The target is a DUF5082 domain-containing protein.

Target sequence: MSGAIIGYTTALYSLKADISIKKEQIIELSMCRKEIKEAKSTLADANKKMTYPYLTSHTWFGHLADTFDDIREEMASASQEIKGVQLTNLVNRIDEKISDLKSEIHSLEHEIHSVERKIEKEKQKQLEEKRGKSHE

Starting binder sequence: SILDPLRRWLEKFNEFIATLEAGLREVRAIADAGDGDDETAERERLLEQALRNHQEVAGQLEDVIAVFQ

The predicted pose of the binder on its target:
């Protein structure tokens, strides 16, 4: 086997290994994305449970009514920050990374096809050289 | 990090649970003293239901936090 074919074959193996790694990264990110979506659903369900039963300042004894209102306001603010901003931003960042990885895989697949063509061309060249040497 | 706001939210839930427990103790003390009426009994029922619901939510928040640790 010629040194050129050995070199091309080594490059092909490296490209396929790179693709395999990136595909595994996509699987891991997709699982993380699913977990985040489930967390958003869990927190939406939690907000629903938080409103039942309906409690007012008339449900509480005096000093606890003020504490109740303050804590409820802080909980609503935290819920909006987590659900409306943080989790949405995290999903968007994951989707962007998955898109980048898919684009990189596409590029690597084109490189693989290029290397495969070079291997075929070199095999044909060596076959023609062998035929010519046999004629001599 | 998403963990800081989630832990802060869980902290507020735990504060609210403590407030519900305090309210429930006050309502039960009135009933135990024999001073309770239908309104006192309804307050106890509502606070018990709220306590159970918020304890369940706190558990759900802990599960979510575990996902991101």
């Amino acid at each position: 086997m010629s040194g050129a074919i050995i070199g091309y074959t080594t490059a092909l193996y490296s490209l396929k290994a790179d693709i395999s790694i990136k595909k595994e990264q996509i699987i891991e990110l997709s699982m993380c994305r699913k977990e985040i979506k489930e967390a958003k659903s869990t927190l939406a369900d939690a907000n629903k449970k938080m409103t039942y039963p309906y409690l007012t300042s008339h449900t509480w004894f005096g000093h606890l009514a003020d504490t109740f209102d303050d804590i409820r306001e802080e909980m609503a603010s935290a819920s909006q920050e987590i659900k409306g901003v943080q989790l949405t931003n995290l999903v968007n960042r994951i989707d962007e990374k998955i898109s980048d990885l898919k684009s990189e895989i596409h590029s690597l697949e084109h490189e693989i096809h290029s290397v495969e063509r070079k291997i075929e061309k070199e095999k044909q060249k060596q076959l023609e050289e062998k035929r010519g040497k046999s004629h001599e | 990090s998403i963990l800081d706001p989630l832990r802060r939210w869980l902290e507020k839930f735990n504060e609210f649970i403590a407030t519900l427990e305090a309210g429930l103790r006050e309502v039960r003390a009135i009933a135990d003293a024999g001073d309770g009426d239908d309104e006192t009994a309804e307050r106890e029922r509502l606070l018990e239901q709220a306590l159970r619901n918020h304890q369940e939510v706190a558990g759900q928040l802990e599960d979510v936090i575990a996902v991101f640790q």

All structures and outcomes described here come from computation, and none has been measured experimentally.

The first round applies P5I+N53W+V57E to the starting binder. P5, on the binder's first helix, rests against target I82. On its second helix, N53 hydrogen-bonds to the backbone of target Y52, and V57 packs against target A46 and K49. The variant is predicted to bind more weakly, so the start remains the incumbent, the best design so far. No reliable placement emerges for the variant, so its contacts cannot show which swap is responsible.

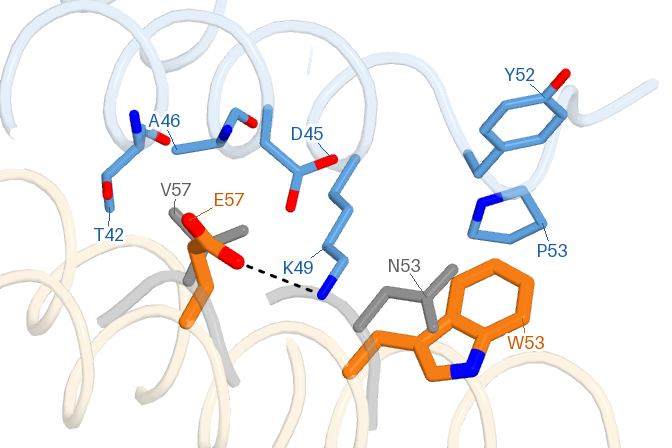
V57E and N53W with target A46, K49, Y52 and P53, showing old side chains in gray, new ones in orange and target residues in blue. The close-ups each come from a single predicted structure, whose polar contacts are dashed; a bond that most other predictions lack is treated as absent in the text.

Round two makes the swap T19L, at a first-helix threonine that touches target W60. The change is predicted to be neutral and is not kept. Leucine retains that contact and also reaches target L64, T67 and F68. The patch appears to accommodate a larger hydrophobic side chain without rewarding it.

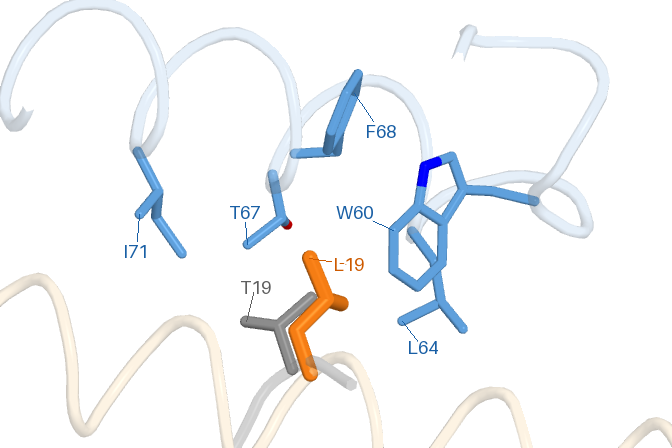
T19L with target W60, L64, T67 and F68.

In round three, F16A+L46K replaces a phenylalanine lying among target W60, F68, I71 and M75, and a leucine resting on target P53. This design is predicted to bind far more tightly and becomes the incumbent. A16 touches only target F68, while K46 spans P53 and T59 in a target loop. Binder T19 also shifts from target W60 toward L64 and T67. Removing the ring may let the first helix settle against an already bulky surface, although the effects of the two swaps are not separated here.

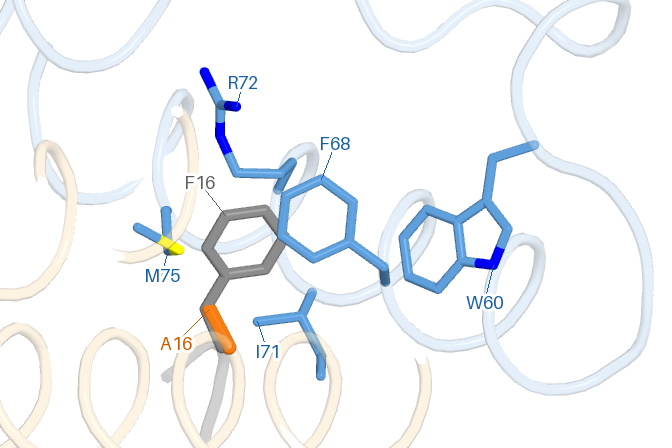
F16A with target W60, F68, I71 and M75.

Round four tests E15D+T19E+K46L. In the incumbent, E15 grazes target I71, T19 lies against target L64, T67 and F68, and K46 meets target P53 and T59. The combination is predicted to be strongly deleterious and is discarded. D15 and L46 keep their predecessors' contacts, but E19 holds only target T67, and binder A22 and E26 both lose target L64. A carboxylate beside this hydrophobic patch is a plausible cause, though it is not tested alone.

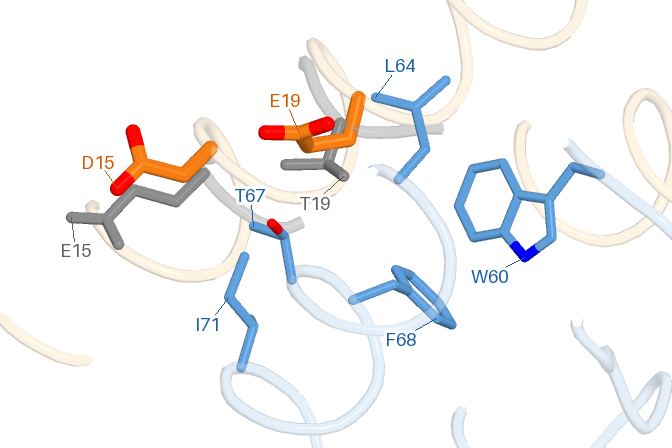
T19E and E15D with target L64, T67, F68 and I71.

L20K, in round five, alters a binder leucine seated on target W60 and F68. Predicted binding is about the same, and the incumbent stands. The lysine finds no consistent partner, and the binder adopts a different pose. The result therefore does not show that the original aromatic site accepts a charge.

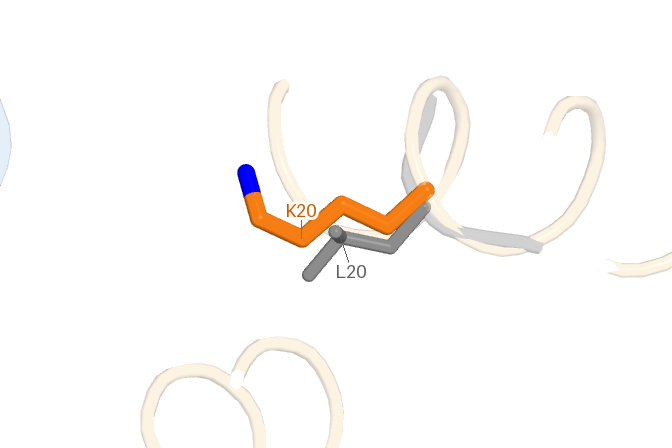
L20K, with the old binder laid onto the new pose and no target residue near enough to draw.

Round six combines I2Y+N53Y. I2 contacts target Q86 and L87, while N53 leans on target K49 and hydrogen-bonds to the backbone of target Y52. Weaker binding is predicted, and neither swap is retained. Y2 moves to target L90, and Y53 keeps target K49 but lacks the backbone bond. Binder H54 also loses target M50. The missing bond may loosen the second helix, though the change at position 2 could contribute.

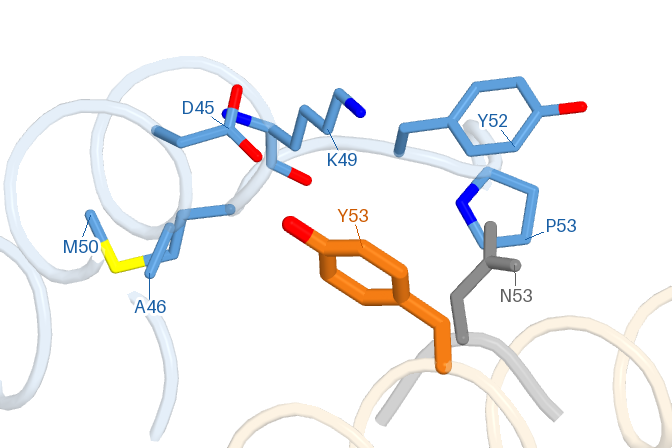
N53Y with target K49, M50, Y52 and P53.

Round seven introduces K46V where the binder's lysine lies across target P53 and T59. The swap is predicted to be neutral, so lysine stays. Valine keeps both contacts and adds target L55, which binder L47 gives up. The positive charge thus seems dispensable, which points indirectly to F16A as the main source of the gain in round three.

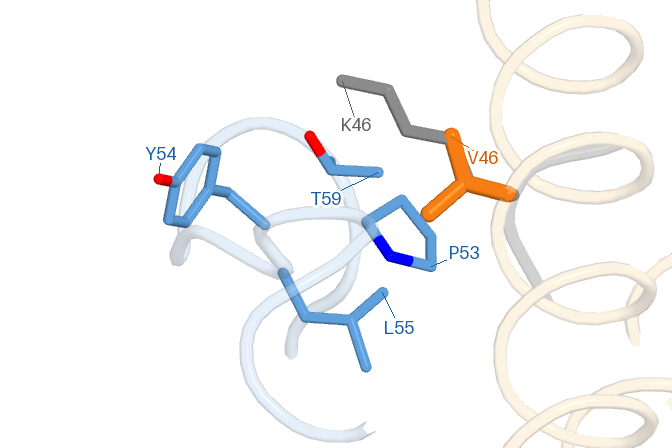
K46V with target P53, L55 and T59.

In round eight, L6I+H54L changes a leucine touching target I82 and a histidine set against target M50, F68 and R72. The variant is predicted to bind more weakly and is set aside. I6 still meets target I82, whereas L54 keeps target M50 and F68 but loses R72. Histidine may suit this boundary between hydrophobic and charged residues better than leucine does. Isoleucine is also less favorable in a helix than leucine, so either swap could carry a cost.

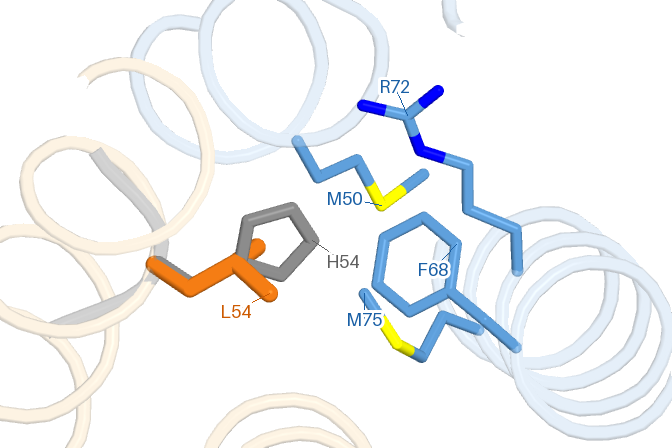
H54L with target M50, F68, R72 and M75.

Round nine applies N53F+Q60V. N53 supplies the bond to the backbone of target Y52 and packs against target K49, while Q60 only brushes target T42 and A46. The pair is predicted to be strongly deleterious, leaving the incumbent in place. F53 makes only glancing contact with target K49, as V60 does with target T42, and binder E56 loses its packing on target K49. Every aromatic tried at position 53 belongs to a variant with weaker predicted binding, suggesting that the small, hydrogen-bonding amide matters, although each came with other swaps.

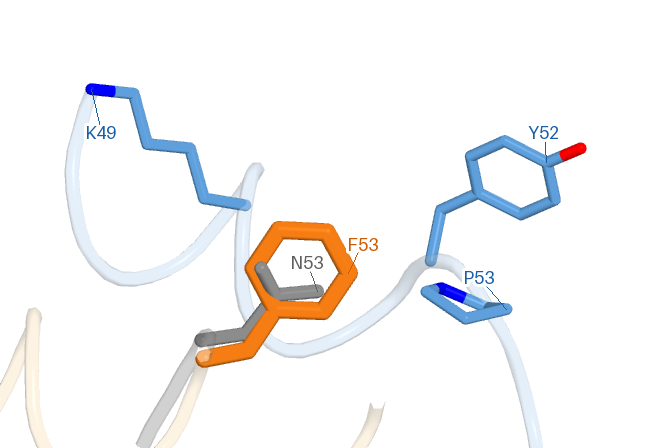
N53F with target K49, Y52 and P53.

Round ten brings T19K+L20I+Q49W. Beforehand, T19 touches target L64, T67 and F68, L20 sits on target W60 and F68, and Q49 meets target P53. This design is predicted to bind far more weakly and is dropped. I20 and W49 keep the same partners, but K19 leaves its patch for target I71, and binder A22 and E26 again lose target L64. The resemblance to round four suggests that a charge of either sign is poorly suited to position 19, where threonine and leucine are both accepted.

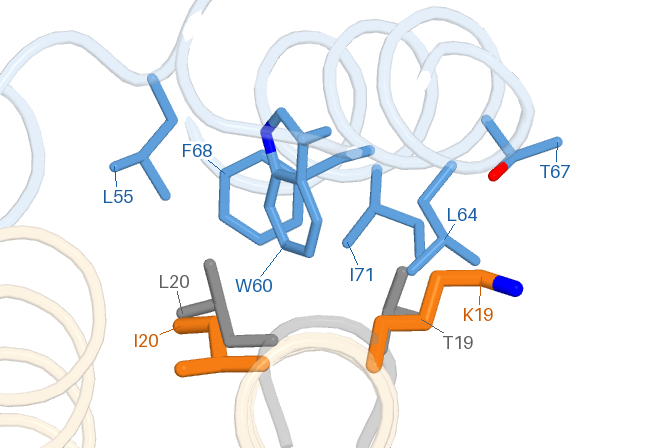
T19K and L20I with target W60, L64, T67, F68 and I71.

In round eleven, K46F+L47W alters two neighbors facing the target loop, K46 on target P53 and T59 and L47 on target L55 and W60. Much weaker binding is predicted, and the incumbent is unchanged. The variant cannot be positioned with confidence. Two large rings might crowd the loop, but there are no contacts to support that explanation.

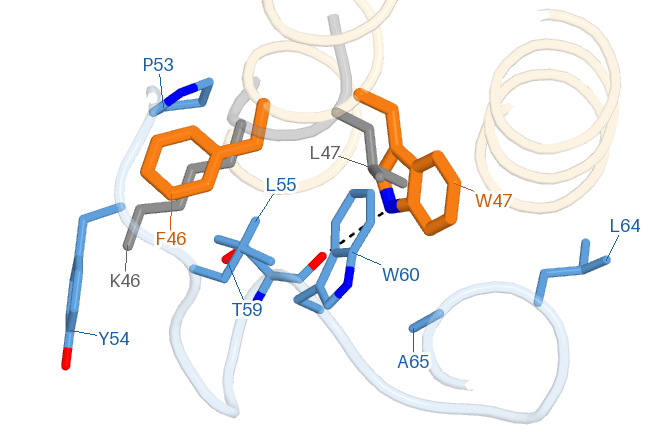
K46F and L47W with target P53, L55, T59 and W60.

Round twelve tests E15Y+Q49V, where E15 is barely within reach of target I71 and Q49 rests on target P53. Together the swaps are predicted to be neutral, and they are not carried forward. Y15 remains marginal, while V49 touches target Y52 as well as P53. Both positions seem to lie at the rim of the interface, where quite different side chains can be accommodated.

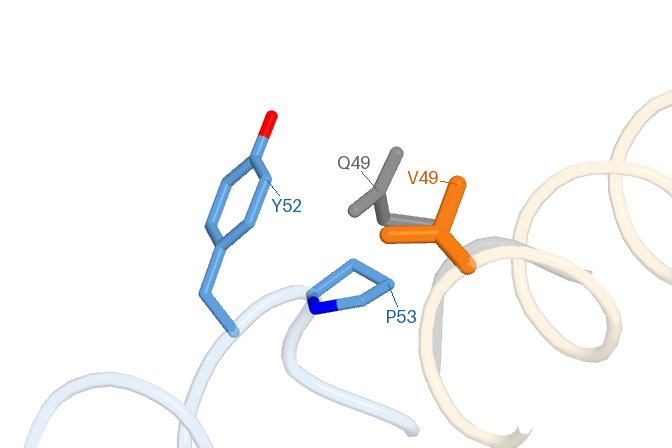
Q49V with target Y52 and P53.

F13T, in round thirteen, replaces a first-helix phenylalanine packed against target M50 and M75. The swap is predicted to be beneficial and enters the incumbent. Threonine itself scarcely reaches target M75, and binder W9 loses its hydrogen bond to that residue's backbone. However, binder I2, P5 and L6 gain contacts with target I82, E81 and L43, respectively. As proposed for position 16, less bulk may allow the helix to sit better along its length.

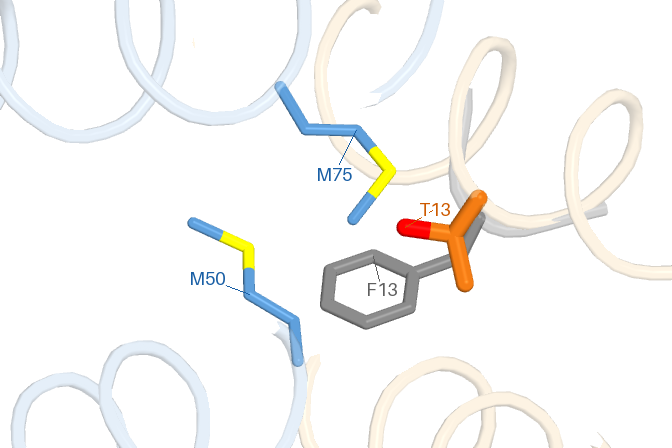
F13T with target M50 and M75.

Round fourteen applies E39Q+R43L+V57N to the second helix. E39 grazes target H58, R43 bonds to the backbone of target T59 and touches target W60, and V57 covers target A46, K49 and M50. Predicted binding hardly changes, so the incumbent is retained. Q39 has no stable partner, and L43 lies against target T59 and W60 without the bond. N57 hydrogen-bonds to target K49 and the backbone of target A46. The new polar contacts may offset the lost one, or each swap may simply matter little.

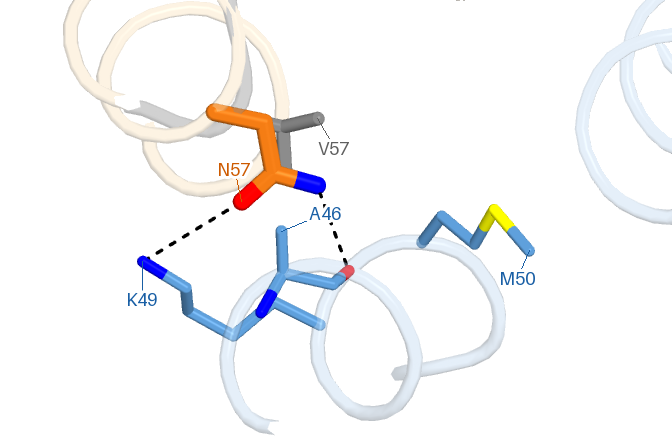
V57N with target A46, K49 and M50.

Round fifteen makes the swaps W9L+T13N+A22M. W9 spreads over target L43, A46, N47, M50, M75, A78, S79 and I82, while T13 skims target M75 and A22 touches target L64. The design is predicted to bind more tightly, and all three swaps are carried forward. L9 covers just target M50, M75 and S79, N13 packs against target M75, and M22 stays on target L64. Binder H54 also gains a hydrogen bond to target R72. The result fits the idea that large rings hinder the seating of the first helix, but no single swap can be credited.

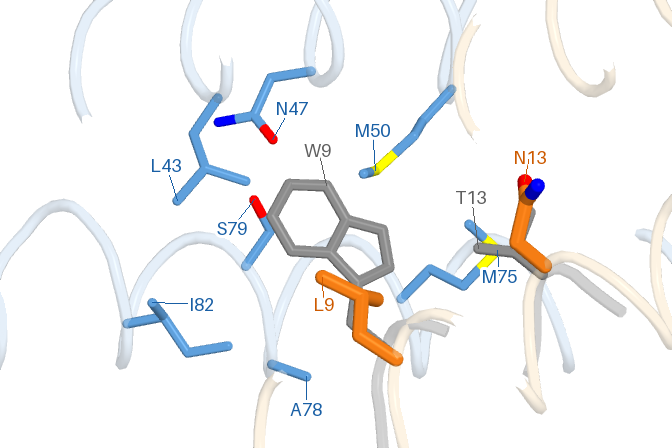
W9L and T13N with target L43, M50, M75, S79 and I82.

In round sixteen, K12H changes a binder lysine that forms a salt bridge with target E74. The prediction is neutral, and lysine is kept. Histidine gives up the bridge and lies against target M75 instead. Either this packing compensates or the bridge contributes little, as is common for ion pairs exposed to water.

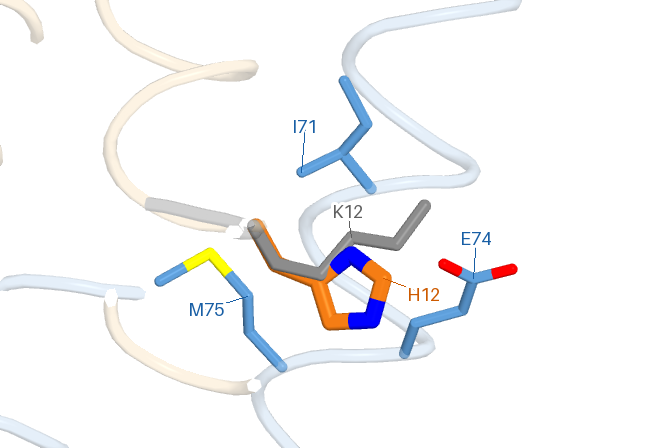
K12H with target I71, E74 and M75.

Round seventeen combines K12R+N13I+V57R. K12 pairs with target E74, N13 contacts target M75, and V57 sits on target A46, K49 and M50. The set is predicted to be strongly deleterious and is rejected. No dependable pose is available to explain the loss. Arginine at position 57 could crowd the site and repel target K49, and the other variant with a charge there, in round one, also lacked a reliable pose. Neither round isolates that position.

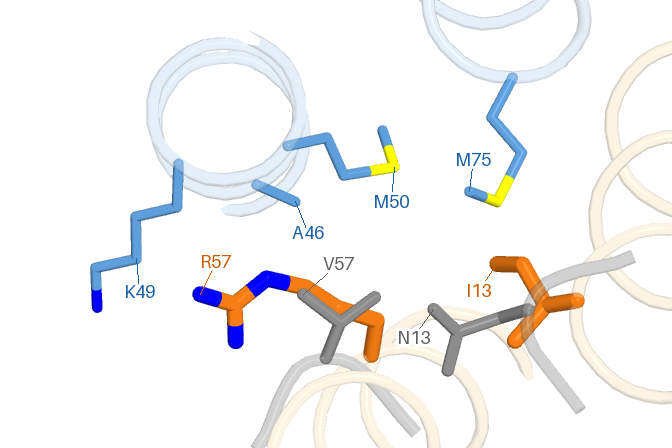
V57R and N13I with target A46, K49, M50 and M75.

V64M, in round eighteen, concerns a valine near the end of the second helix that touches target A39 and T42. The variant is predicted to bind about as tightly as the incumbent, which stays. Methionine keeps both contacts and extends to target L43. There appears to be room for a longer side chain, although the cost of ordering it may cancel the added packing.

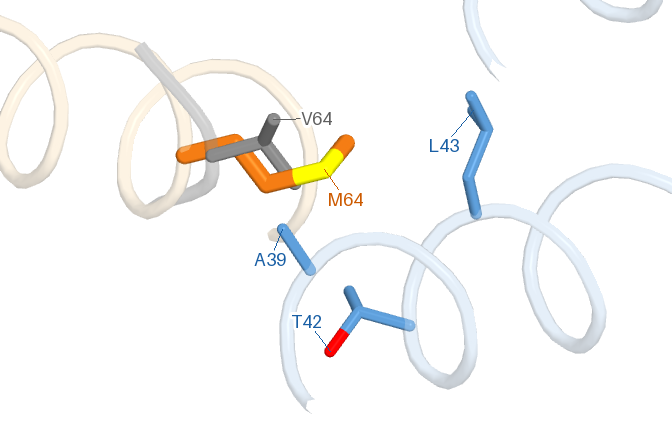
V64M with target A39, T42 and L43.

Round nineteen introduces G23W at a binder glycine in faint contact with target W60 and L64. The swap is predicted to be neutral and is not adopted. Tryptophan reaches target L55, W60, L64, A65 and F68, but binder T19 loses target L64 and binder L20 loses target W60. The ring seems partly to take over surface that its neighbors already covered.

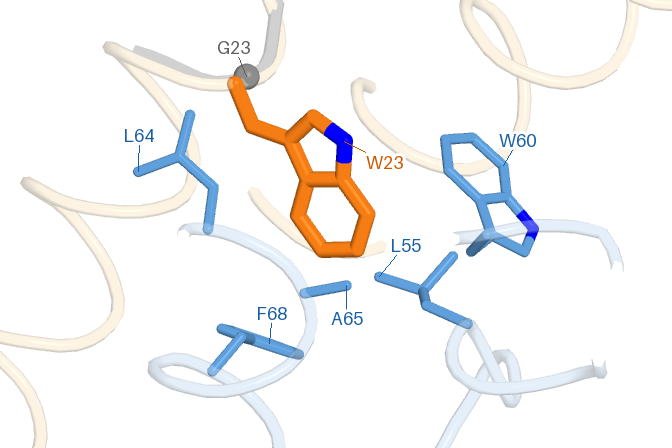
G23W with target L55, W60, L64, A65 and F68.

The best design overall is the incumbent from round fifteen, which differs from the start by W9L+F13N+F16A+A22M+L46K. It is predicted to bind far more tightly than the start, and its interface is modelled with confidence.

Final binder sequence: SILDPLRRLLEKNNEAIATLEMGLREVRAIADAGDGDDETAERERKLEQALRNHQEVAGQLEDVIAVFQ

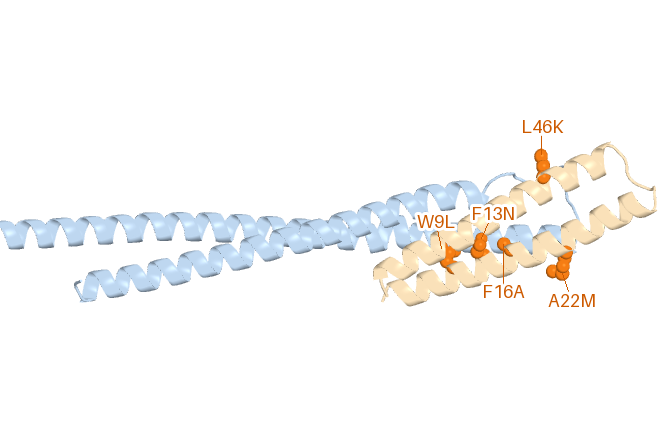
The whole final complex, with the target in pale blue, the binder in pale orange and the side chains that differ from the start as orange spheres.

Against this target, the predictions favor a first helix with small or medium side chains on its contact face. Binder I2, P5 and L6 gather around target I82, L9 and N13 meet target M75, and A16 faces target F68. Every gain involves removing an aromatic from position 9, 13 or 16, although only F13T shows the effect in isolation. Further along, binder T19, L20 and M22 cover the patch formed by target W60, L64 and F68. Uncharged residues appear preferable here, since charges at position 19 accompany large predicted losses and lysine at position 20 changes the pose.

On the second helix, the predictions favor keeping binder N53 for its bond to the backbone of target Y52, and binder H54 between target M50 and R72. Position 46 accepts lysine or valine against the target loop, beside a leucine at 47, and position 57 appears to suit a compact, uncharged residue. Position 64 accepts valine or methionine against target A39 and T42. Aromatics at 53, paired rings at 46 and 47, and charges at 57 are best avoided, with the caveat that this evidence comes from combined swaps. Extra hydrophobic bulk at 19, 23 or 64 adds contacts without improving predicted binding, which suggests that how the two helices sit matters more than how much any one side chain touches.